# Mutating a nanobody against 6-carboxy-5,6,7,8-tetrahydropterin synthase

The target was bacterial 6-carboxy-5,6,7,8-tetrahydropterin synthase: MGTYLVSAEASFSAAHTLAGVDRCDRMHGHDWRIRLTVEVPEDKVGATGMAVDFRTVEALAAEAVADFDHRLLNELEAFKGVSPTAERVALEVSRRVRDRLEAALPEARLYEVEVWETPTYRVVYRP

The starting nanobody, numbered sequentially along its chain, was: QVQLVESGGGLVQPGRSLRLSCAASGYTLRYNLIAWYRQAPGKQRELVASILSNGITYYADSVKGRFTISRDNGKNTVYLQMNSLKPEDTAVYYCNVPEEDYWGQGTQVTVSS

Predicted structure:
Amino acid sequence: MGTYLVSAEASFSAAHTLAGVDRCDRMHGHDWRIRLTVEVPEDKVGATGMAVDFRTVEALAAEAVADFDHRLLNELEAFKGVSPTAERVALEVSRRVRDRLEAALPEARLYEVEVWETPTYRVVYRP
Amino acid sequence: QVQLVESGGGLVQPGRSLRLSCAASGYTLRYNLIAWYRQAPGKQRELVASILSNGITYYADSVKGRFTISRDNGKNTVYLQMNSLKPEDTAVYYCNVPEEDYWGQGTQVTVSS
């Protein structure tokens, strides 16, 4: 039995500071990108022939980061008391998607969240 | 203080329609996925329908084609239009914001001759 992995992306512009990391304790702005990937068993493909509507995955990604854009991530409630590293962004996005996924796309599972802090620096979180 | 208040339930005959409303206070529904669940006596709560912030909807197979979820952001309210009601639709219907785990108190729908 095989599965399909279906992905969509979202982006945002945000700043952060990273306590206890030399040269990173000053505010840095980045153009962040995330990729959300969900997994759908091959036997769940509907009459349309599609495993899932890509725009559903796109909306899940966009909703998960909607309050990050043009913000200092450190000021968001989700990152109070922690340094908002790419790892913590990936974890928080994963939590937000998981909370929605059962209601939005119950036949899919969250496979992974990828976060690019820069065009080349990537973190992948697999729940 | 966040509250979700469902209304519109009642006793109706098979084949009739009801429209449920979920009004929110202390929380803006516009930016989040909203779901309707239902729970019949002795059964587990089940997803009925959901609507994403971009308007894309999901429906359980048992209600697809008969139920329509919609949202009115101006009234901070989500609706469930339930047409062609059947006795198996009898349940308490709950409005839910999954990300925040907010639930309403529920509204009873009874479909009976």
């Amino acid at each position: 039995m095989g599965t399909y992995l279906v992905s969509a992306e979202a982006s945002f512009s945000a700043a952060h500071t990273l306590a206890g990391v030399d040269r990173c304790d000053r505010m840095h702005g980045h153009d962040w990108r995330i990729r959300l990937t969900v997994e759908v068993p091959e036997d769940k493909v509907g009459a349309t022939g599609m495993a899932v509507d890509f725009r559903t995955v796109e909306a899940l990604a966009a909703e998960a980061v909607a309050d990050f854009d043009h913000r200092l991530l450190n000021e968001l409630e989700a990152f109070k008391g922690v340094s908002p590293t790419a790892e913590r962004v990936a974890l928080e996005v994963s939590r937000r998607v998981r909370d929605r996924l059962e209601a939005a796309l119950p036949e899919a599972r969250l496979y992974e969240v990828e976060v690019w802090e820069t065009p080349t620096y990537r973190v992948v979180y697999r729940p | 203080q966040v509250q979700l208040v469902e209304s519109g339930g009642g006793l109706v005959q098979p084949g009739r329609s009801l429209r449920l409303s979920c009004a929110a206070s202390g929380y803006t529904l516009r930016y989040n996925l909203i779901a309707w669940y239902r729970q019949a006596p002795g059964k587990q709560r089940e997803l009925v329908a959901s609507i994403l912030s971009n308007g894309i909807t999901y429906y359980a197979d048992s209600v697809k084609g008969r139920f329509t979820i919609s949202r009115d952001n101006g009234k901070n309210t989500v609706y469930l239009q339930m047409n062609s009601l059947k006795p198996e639709d009898t349940a308490v219907y709950y409005c839910n914001v999954p990300e925040e785990d907010y639930w309403g108190q529920g509204t009873q729908v009874t479909v009976s001759s």

All structures and binding effects described here were computed, and none was measured.

1. The first variant changed the nanobody's L to W at position 52, S to N at 53 and Y to R at 58. Predicted binding was greatly reduced, and no reliable pose emerged. In the starting design, these CDR2 residues had held three parts of the target: L52 lay against T56 and A59, S53 hydrogen-bonded to E63, and Y58 rested on P106. The bulky tryptophan may have crowded the helical surface, but any of the three could have been responsible.

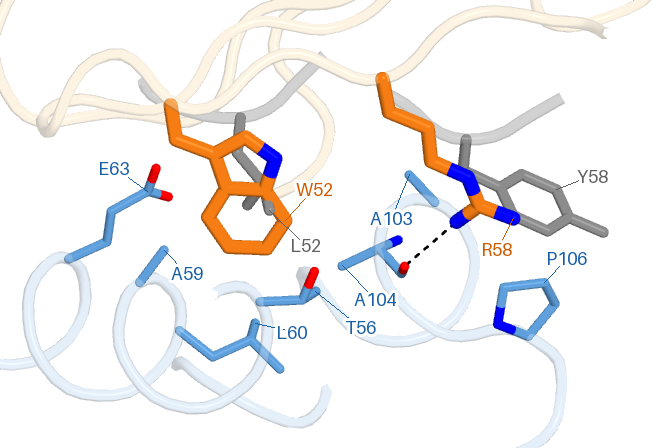
L52W and Y58R near target T56, A59, E63 and P106, with old side chains gray, new ones orange and target residues blue. The close-ups each come from a single predicted structure, whose polar contacts are dashed; some don't hold up in repeat predictions, and the text doesn't count them.

2. The next mutations were L to V at position 33, A to T at 35, S to L at 53 and I to Q at 56. They were predicted to weaken binding severely, leaving the placement uncertain. L33, in CDR1, had nestled against the target's R100, A103 and A104, and a shorter valine might not span that patch. Leucine at 53 also lacked a hydroxyl to offer target E63.

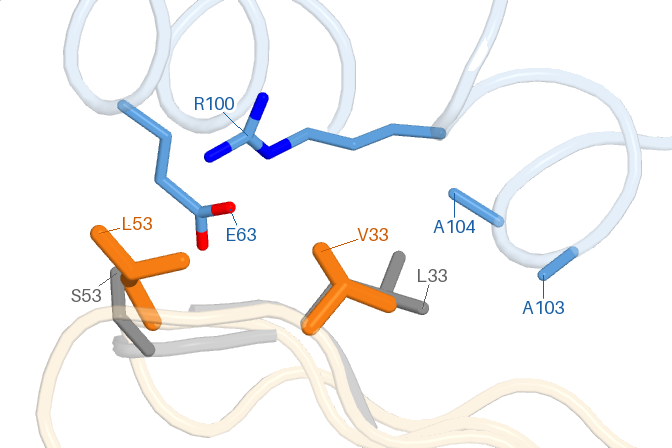
L33V and S53L, overlaid on the earlier pose, near target E63, R100, A103 and A104.

3. With Y to F at position 31, S to D at 50, I to V at 56 and P to S at 98, predicted binding fell sharply. No dependable complex formed. Y31 and P98 had only grazed the target, and I56 had leaned on its R55. S50 had hydrogen-bonded to the backbone of target A103, where an aspartate, unable to donate a hydrogen bond, was plausibly a poor substitute.

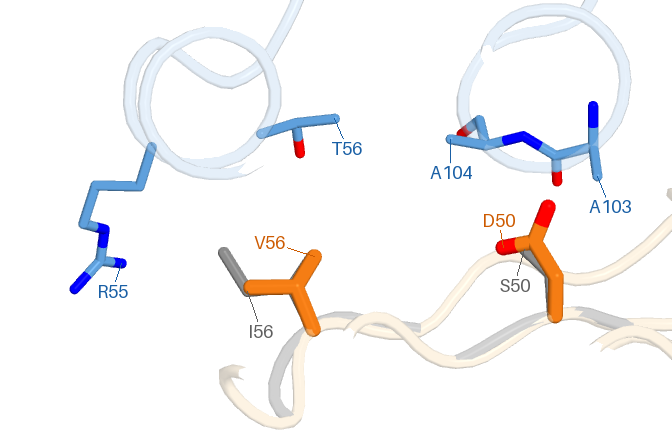
S50D and I56V, overlaid on the earlier pose, near target R55, T56, A103 and A104.

4. Changing N to A at position 54 and I to V at 56 improved predicted binding. N54 had scarcely reached the target, whereas A54 made a backbone hydrogen bond to its E63, and V56 packed against target T56 instead of R55. The smaller side chains may have let CDR2 settle differently, although some packing by L52 and S53 was lost, as was a salt bridge from nanobody E99 to target R96. The valine had also been in variant 3, so it probably did not explain that decline by itself. This became the working design.

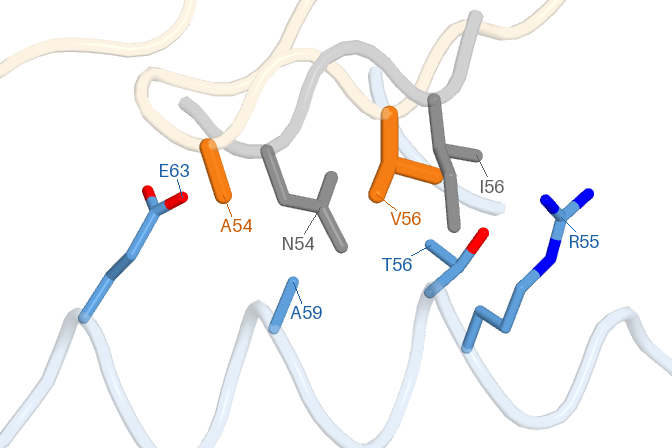
I56V and N54A beside target R55, T56, A59 and E63.

5. Y to R at position 31, N to D at 32 and D to N at 101 were together predicted to strengthen binding. R31 made a backbone hydrogen bond to target R100, which the tyrosine had only brushed. D32 placed a negative charge near that arginine, though its contact was as faint as N32's had become, and position 101 made no lasting contact before or after. The new bond may have helped, but no mutation was tested alone. All three were carried forward.

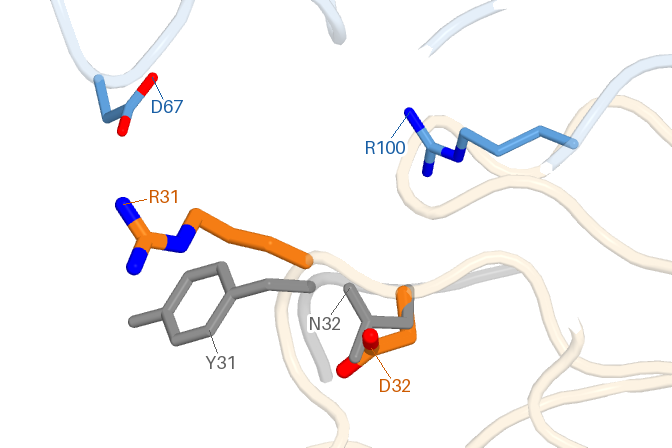
Y31R and N32D beside target D67 and R100.

6. The working design then received D to I at position 32, L to I at 52, Y to H at 58 and E to Y at 99. Predicted binding was much reduced, with no trustworthy pose. Nanobody E99, in CDR3, had sat uncomfortably near the target's acidic D99, and tyrosine removed that charge but added bulk. Any relief may have been outweighed by disturbing L52, by then against target L60 and E63, or Y58 on target P106.

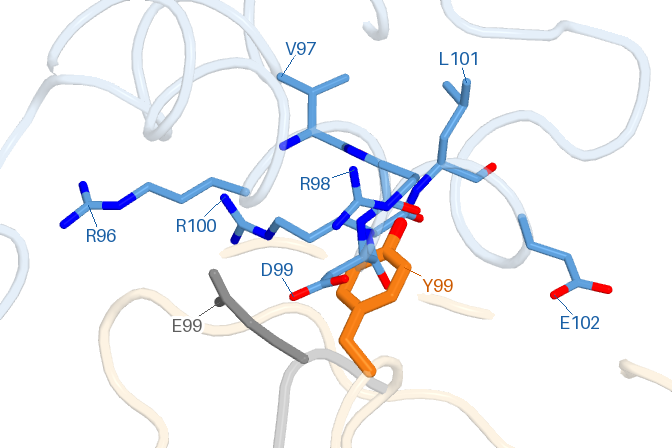
E99Y, overlaid on the earlier pose, beside target residues R96 through E102, including D99 and R100.

7. A variant with R to K at position 30, Y to N at 58 and E to K at 100 was predicted to weaken binding. Neither lysine, nor the residue it replaced, touched the target consistently. N58 hydrogen-bonded to the backbone of target A103 and packed against A104, but gave up the tyrosine's contact with P106. Aromatic rings stack well on proline, and the new contacts apparently did not compensate.

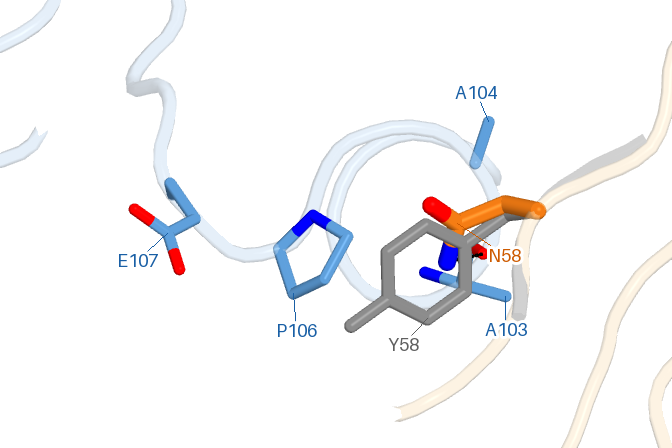
Y58N near target A103, A104, P106 and E107.

8. Next came R to N at position 31, L to T at 33, Y to D at 58 and E to R at 99. Predicted binding dropped steeply, and the nanobody could not be placed reliably. Small polar residues had replaced both the leucine on the target's A103 and A104 and the ring on its P106, probably costing nonpolar packing. Arginine at 99 might have suited target D99, but target R100 was close by too.

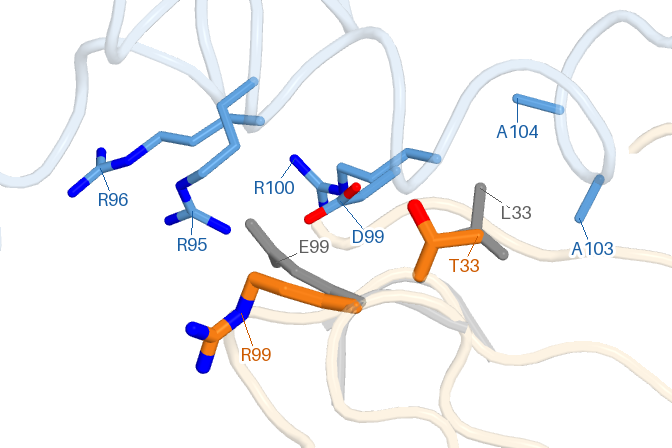
E99R and L33T, overlaid on the earlier pose, near target R96, D99, R100, A103 and A104.

9. Mutating L to G at position 33, A to S at 54 and P to G at 98 greatly reduced predicted binding. No convincing pose remained. Glycine at 33 removed the whole side chain that had covered the target's R100, A103 and A104, and two new glycines may also have loosened CDR1 and CDR3. Serine could in principle have kept A54's backbone bond to target E63.

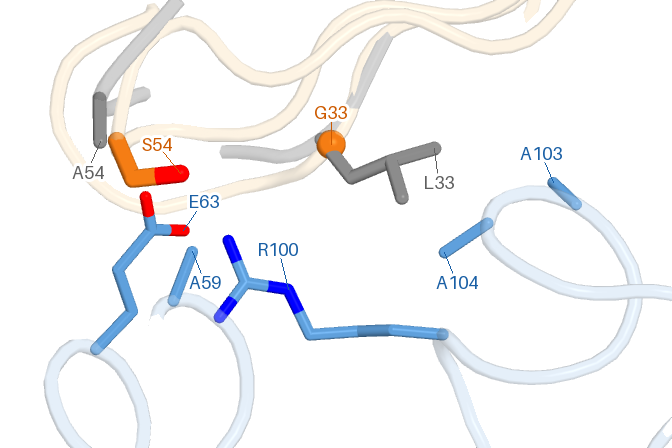
L33G and A54S, overlaid on the earlier pose, near target A59, E63, R100, A103 and A104.

10. R to K at position 31, S to T at 53 and A to V at 54 were predicted to weaken binding markedly. T53 and V54 kept the hydrogen bonds to target E63, and T53 added packing there, while K31 lost the backbone bond to target R100. These modest differences did not explain so large a drop. The two branched side chains might have strained the CDR2 turn.

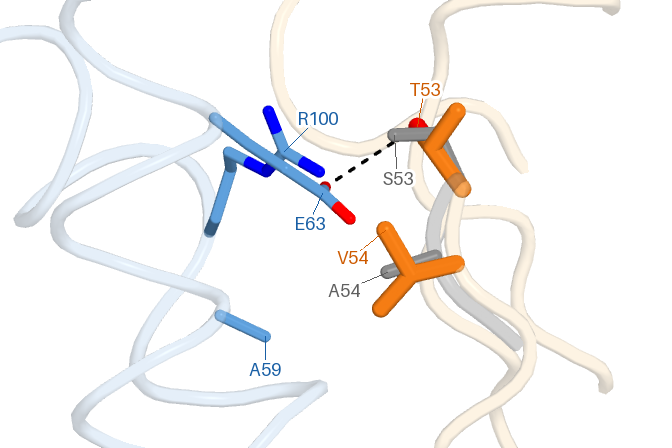
S53T and A54V near target A59, E63 and R100.

11. This variant carried R to G at position 31, L to A at 33, L to I at 52 and A to Q at 54. Its predicted binding was far weaker, and its pose was unresolved. Both leucines that lay against the target's helices had changed. Alanine probably fell short of the target's A103 and A104, while isoleucine, branching nearer the backbone than leucine, may have fitted less well against its L60.

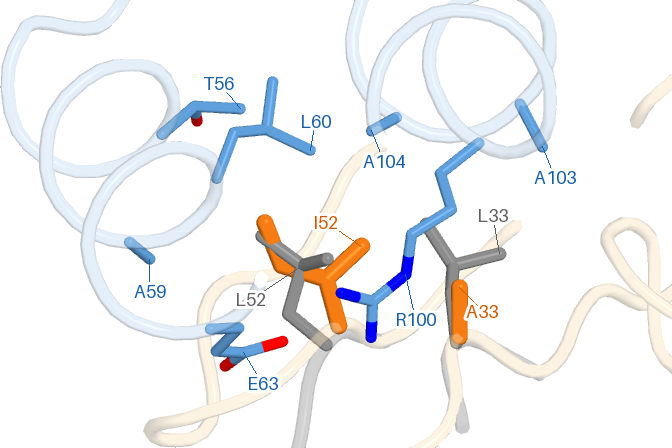
L52I and L33A, overlaid on the earlier pose, near target L60, E63, R100, A103 and A104.

12. After L to I at position 33, L to K at 52 and S to F at 53, predicted binding was heavily reduced. The model found no reliable arrangement. Lysine might have paired with target E63, but it also brought charge to the nonpolar L60 beside it. Phenylalanine could not reproduce the serine's side-chain hydrogen bond, and isoleucine changed the shape presented to the target's alanines.

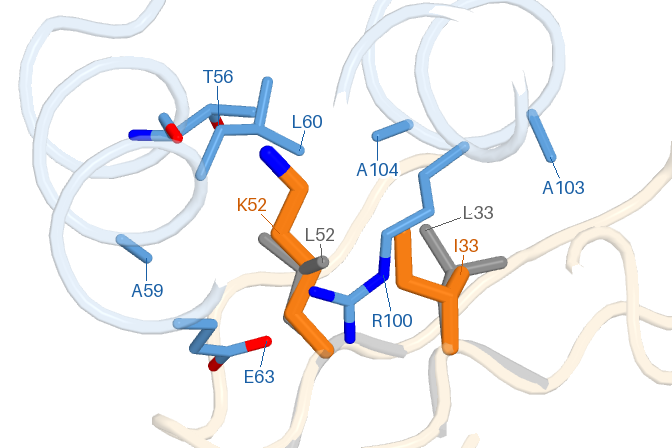
L52K and L33I, overlaid on the earlier pose, near target L60, E63, R100, A103 and A104.

13. The combination of R to M at position 31, D to E at 32 and Y to A at 58 was predicted to weaken binding greatly. It gave no credible pose. Alanine removed the ring that had covered target P106, an appealing explanation, though both CDR1 mutations lay near target R100 and could have contributed.

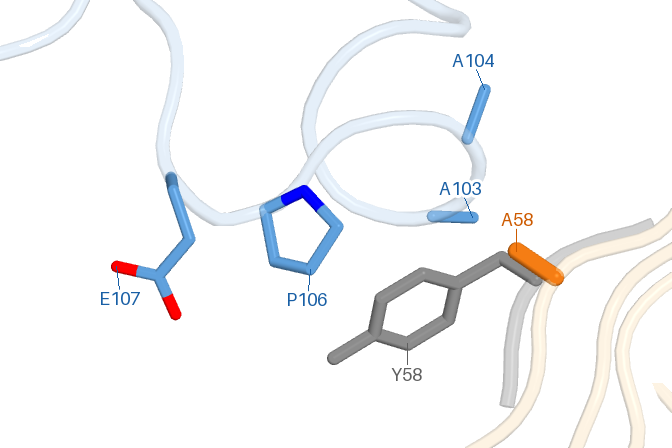
Y58A near target A103, A104, P106 and E107.

14. Y to N at position 58 and E to K at 100, this time with R30 retained, reduced predicted binding. N58 again left target P106 and packed against A104, while nanobody K100 made no persistent contact. The decline seen in variant 7 therefore did not need the mutation at 30, and the missing tyrosine was the likeliest common cause.

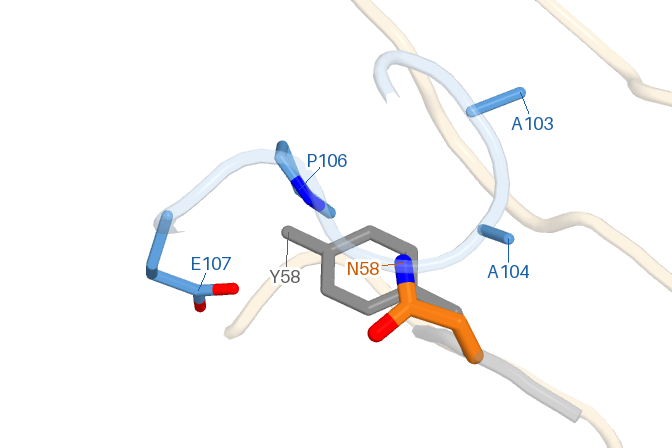
Y58N beside target A103, A104, P106 and E107.

15. The nanobody then took L to S at position 52, S to G at 53, V to Y at 56 and E to Q at 99. Predicted binding declined drastically, without a settled pose. Glutamine removed the like charge near target D99, but CDR2 lost both the leucine on target L60 and the hydroxyl bonded to target E63. Tyrosine may also have been too large where valine had met the target's R55 and T56.

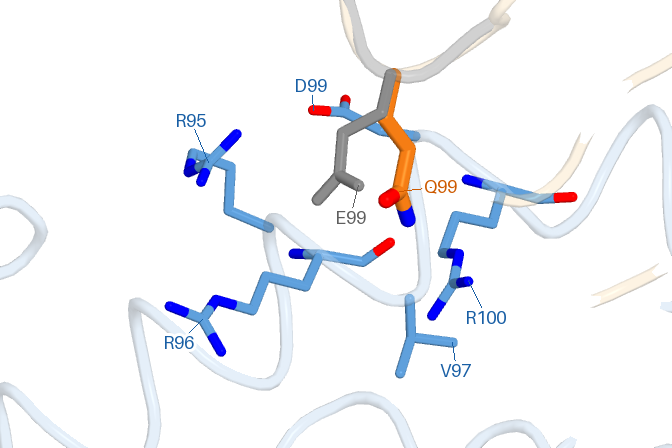
E99Q, overlaid on the earlier pose, near target R95, R96, D99 and R100.

16. With R to K at position 30, I to V at 34, E to A at 99 and E to K at 100, predicted binding was improved. Positions 30, 34 and 100 had no sustained contact before or after. Nanobody A99 only skimmed the target's D99 and R100, ending the close approach of two acids. Elsewhere, D32 formed a salt bridge with target R100, despite nearing the like-charged E63. L33 regained a backbone bond to that glutamate, while A54 lost its own and L52 stopped packing on it. Removing the acid at 99 plausibly helped, though this was not isolated, and its earlier removals had come alongside changes to key packing residues. The two lysines had been in variant 7, further implicating position 58 there. This became the working design.

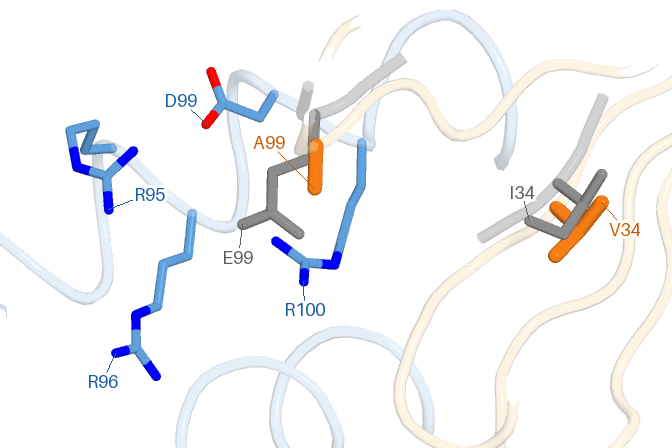
E99A and I34V, with target R95, R96, D99 and R100.

17. L to D at position 33, L to S at 52 and Y to L at 58 were predicted to weaken binding sharply. No pose was well supported. L33 had covered the target's R100, A103 and A104, and L52 its A59, L60 and A104. Aspartate and serine probably left this largely nonpolar surface poorly matched, while leucine at 58 offered no ring to target P106.

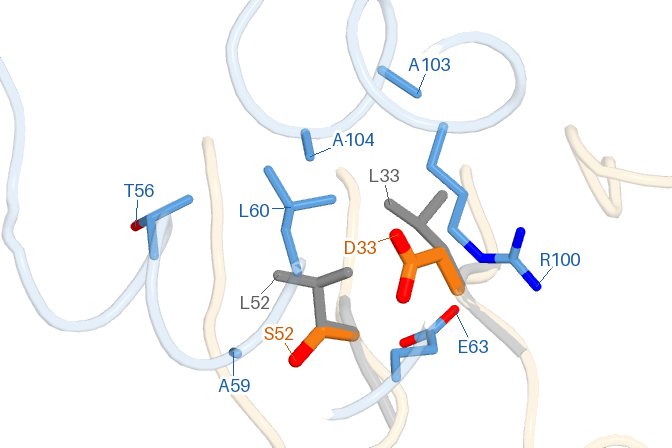
L33D and L52S, overlaid on the earlier pose, near target A59, L60, R100, A103 and A104.

18. Changing D to S at position 32 and S to Y at 50 left predicted binding greatly reduced, with no dependable placement. Serine could not maintain D32's salt bridge to target R100. S50 had fitted against target A103 and bonded to its backbone, a spot probably too tight for tyrosine. Either mutation could have accounted for the loss.

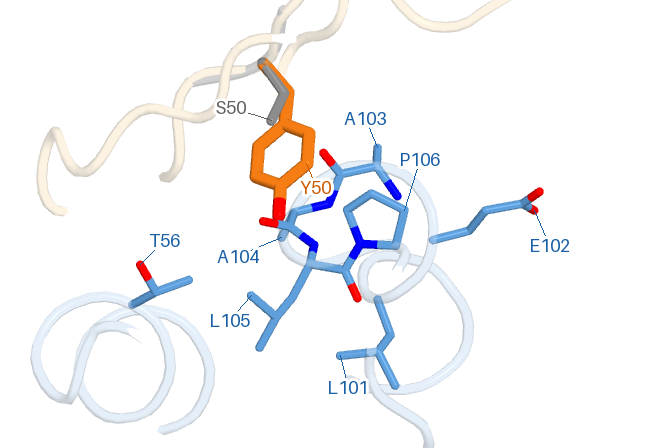
S50Y, overlaid on the earlier pose, near target E102, A103, A104 and P106.

The best design was variant 16, which also carried the mutations of variants 4 and 5. Its interface was modelled with confidence, and its predicted binding was greatly improved over the start.

Its sequence was: QVQLVESGGGLVQPGRSLRLSCAASGYTLKRDLVAWYRQAPGKQRELVASILSAGVTYYADSVKGRFTISRDNGKNTVYLQMNSLKPEDTAVYYCNVPAKNYWGQGTQVTVSS

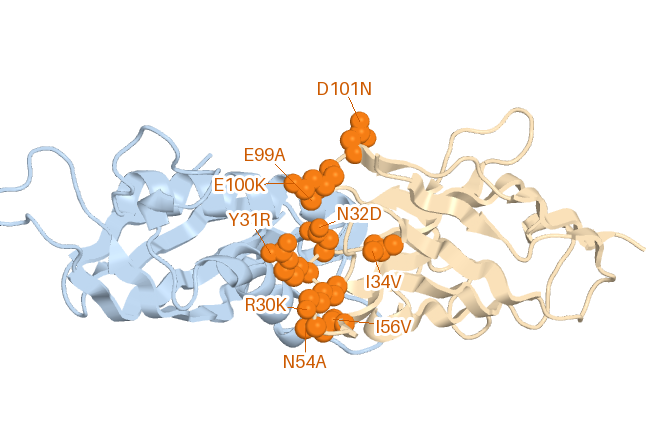
The final complex, with the target pale blue, the nanobody pale orange and side chains that differ from the start as orange spheres.

Because mutations always came in groups, the preferences at single positions remained inferences. The predictions favored nonpolar cover for the target's helical surface: nanobody L33 on R100, A103 and A104, L52 on A59, L60 and A104, framework L47 on A103, and a compact V56 on R55, T56 and A59. They also favored the aromatic Y58 on target P106.

Around that packing, the preferred polar contacts came from short side chains. Nanobody S50 bonded to the backbone of target A103, S53 bonded to target E63, and D32 paired with target R100. Arginine at nanobody position 31 and alanine at 54 and 99 accompanied predicted gains.

The predictions argued against replacing L33, L52 or Y58, even with similar residues, and against enlarging the serines at 50 and 53. More tentatively, they disfavored an acid at nanobody position 99, next to the target's own D99.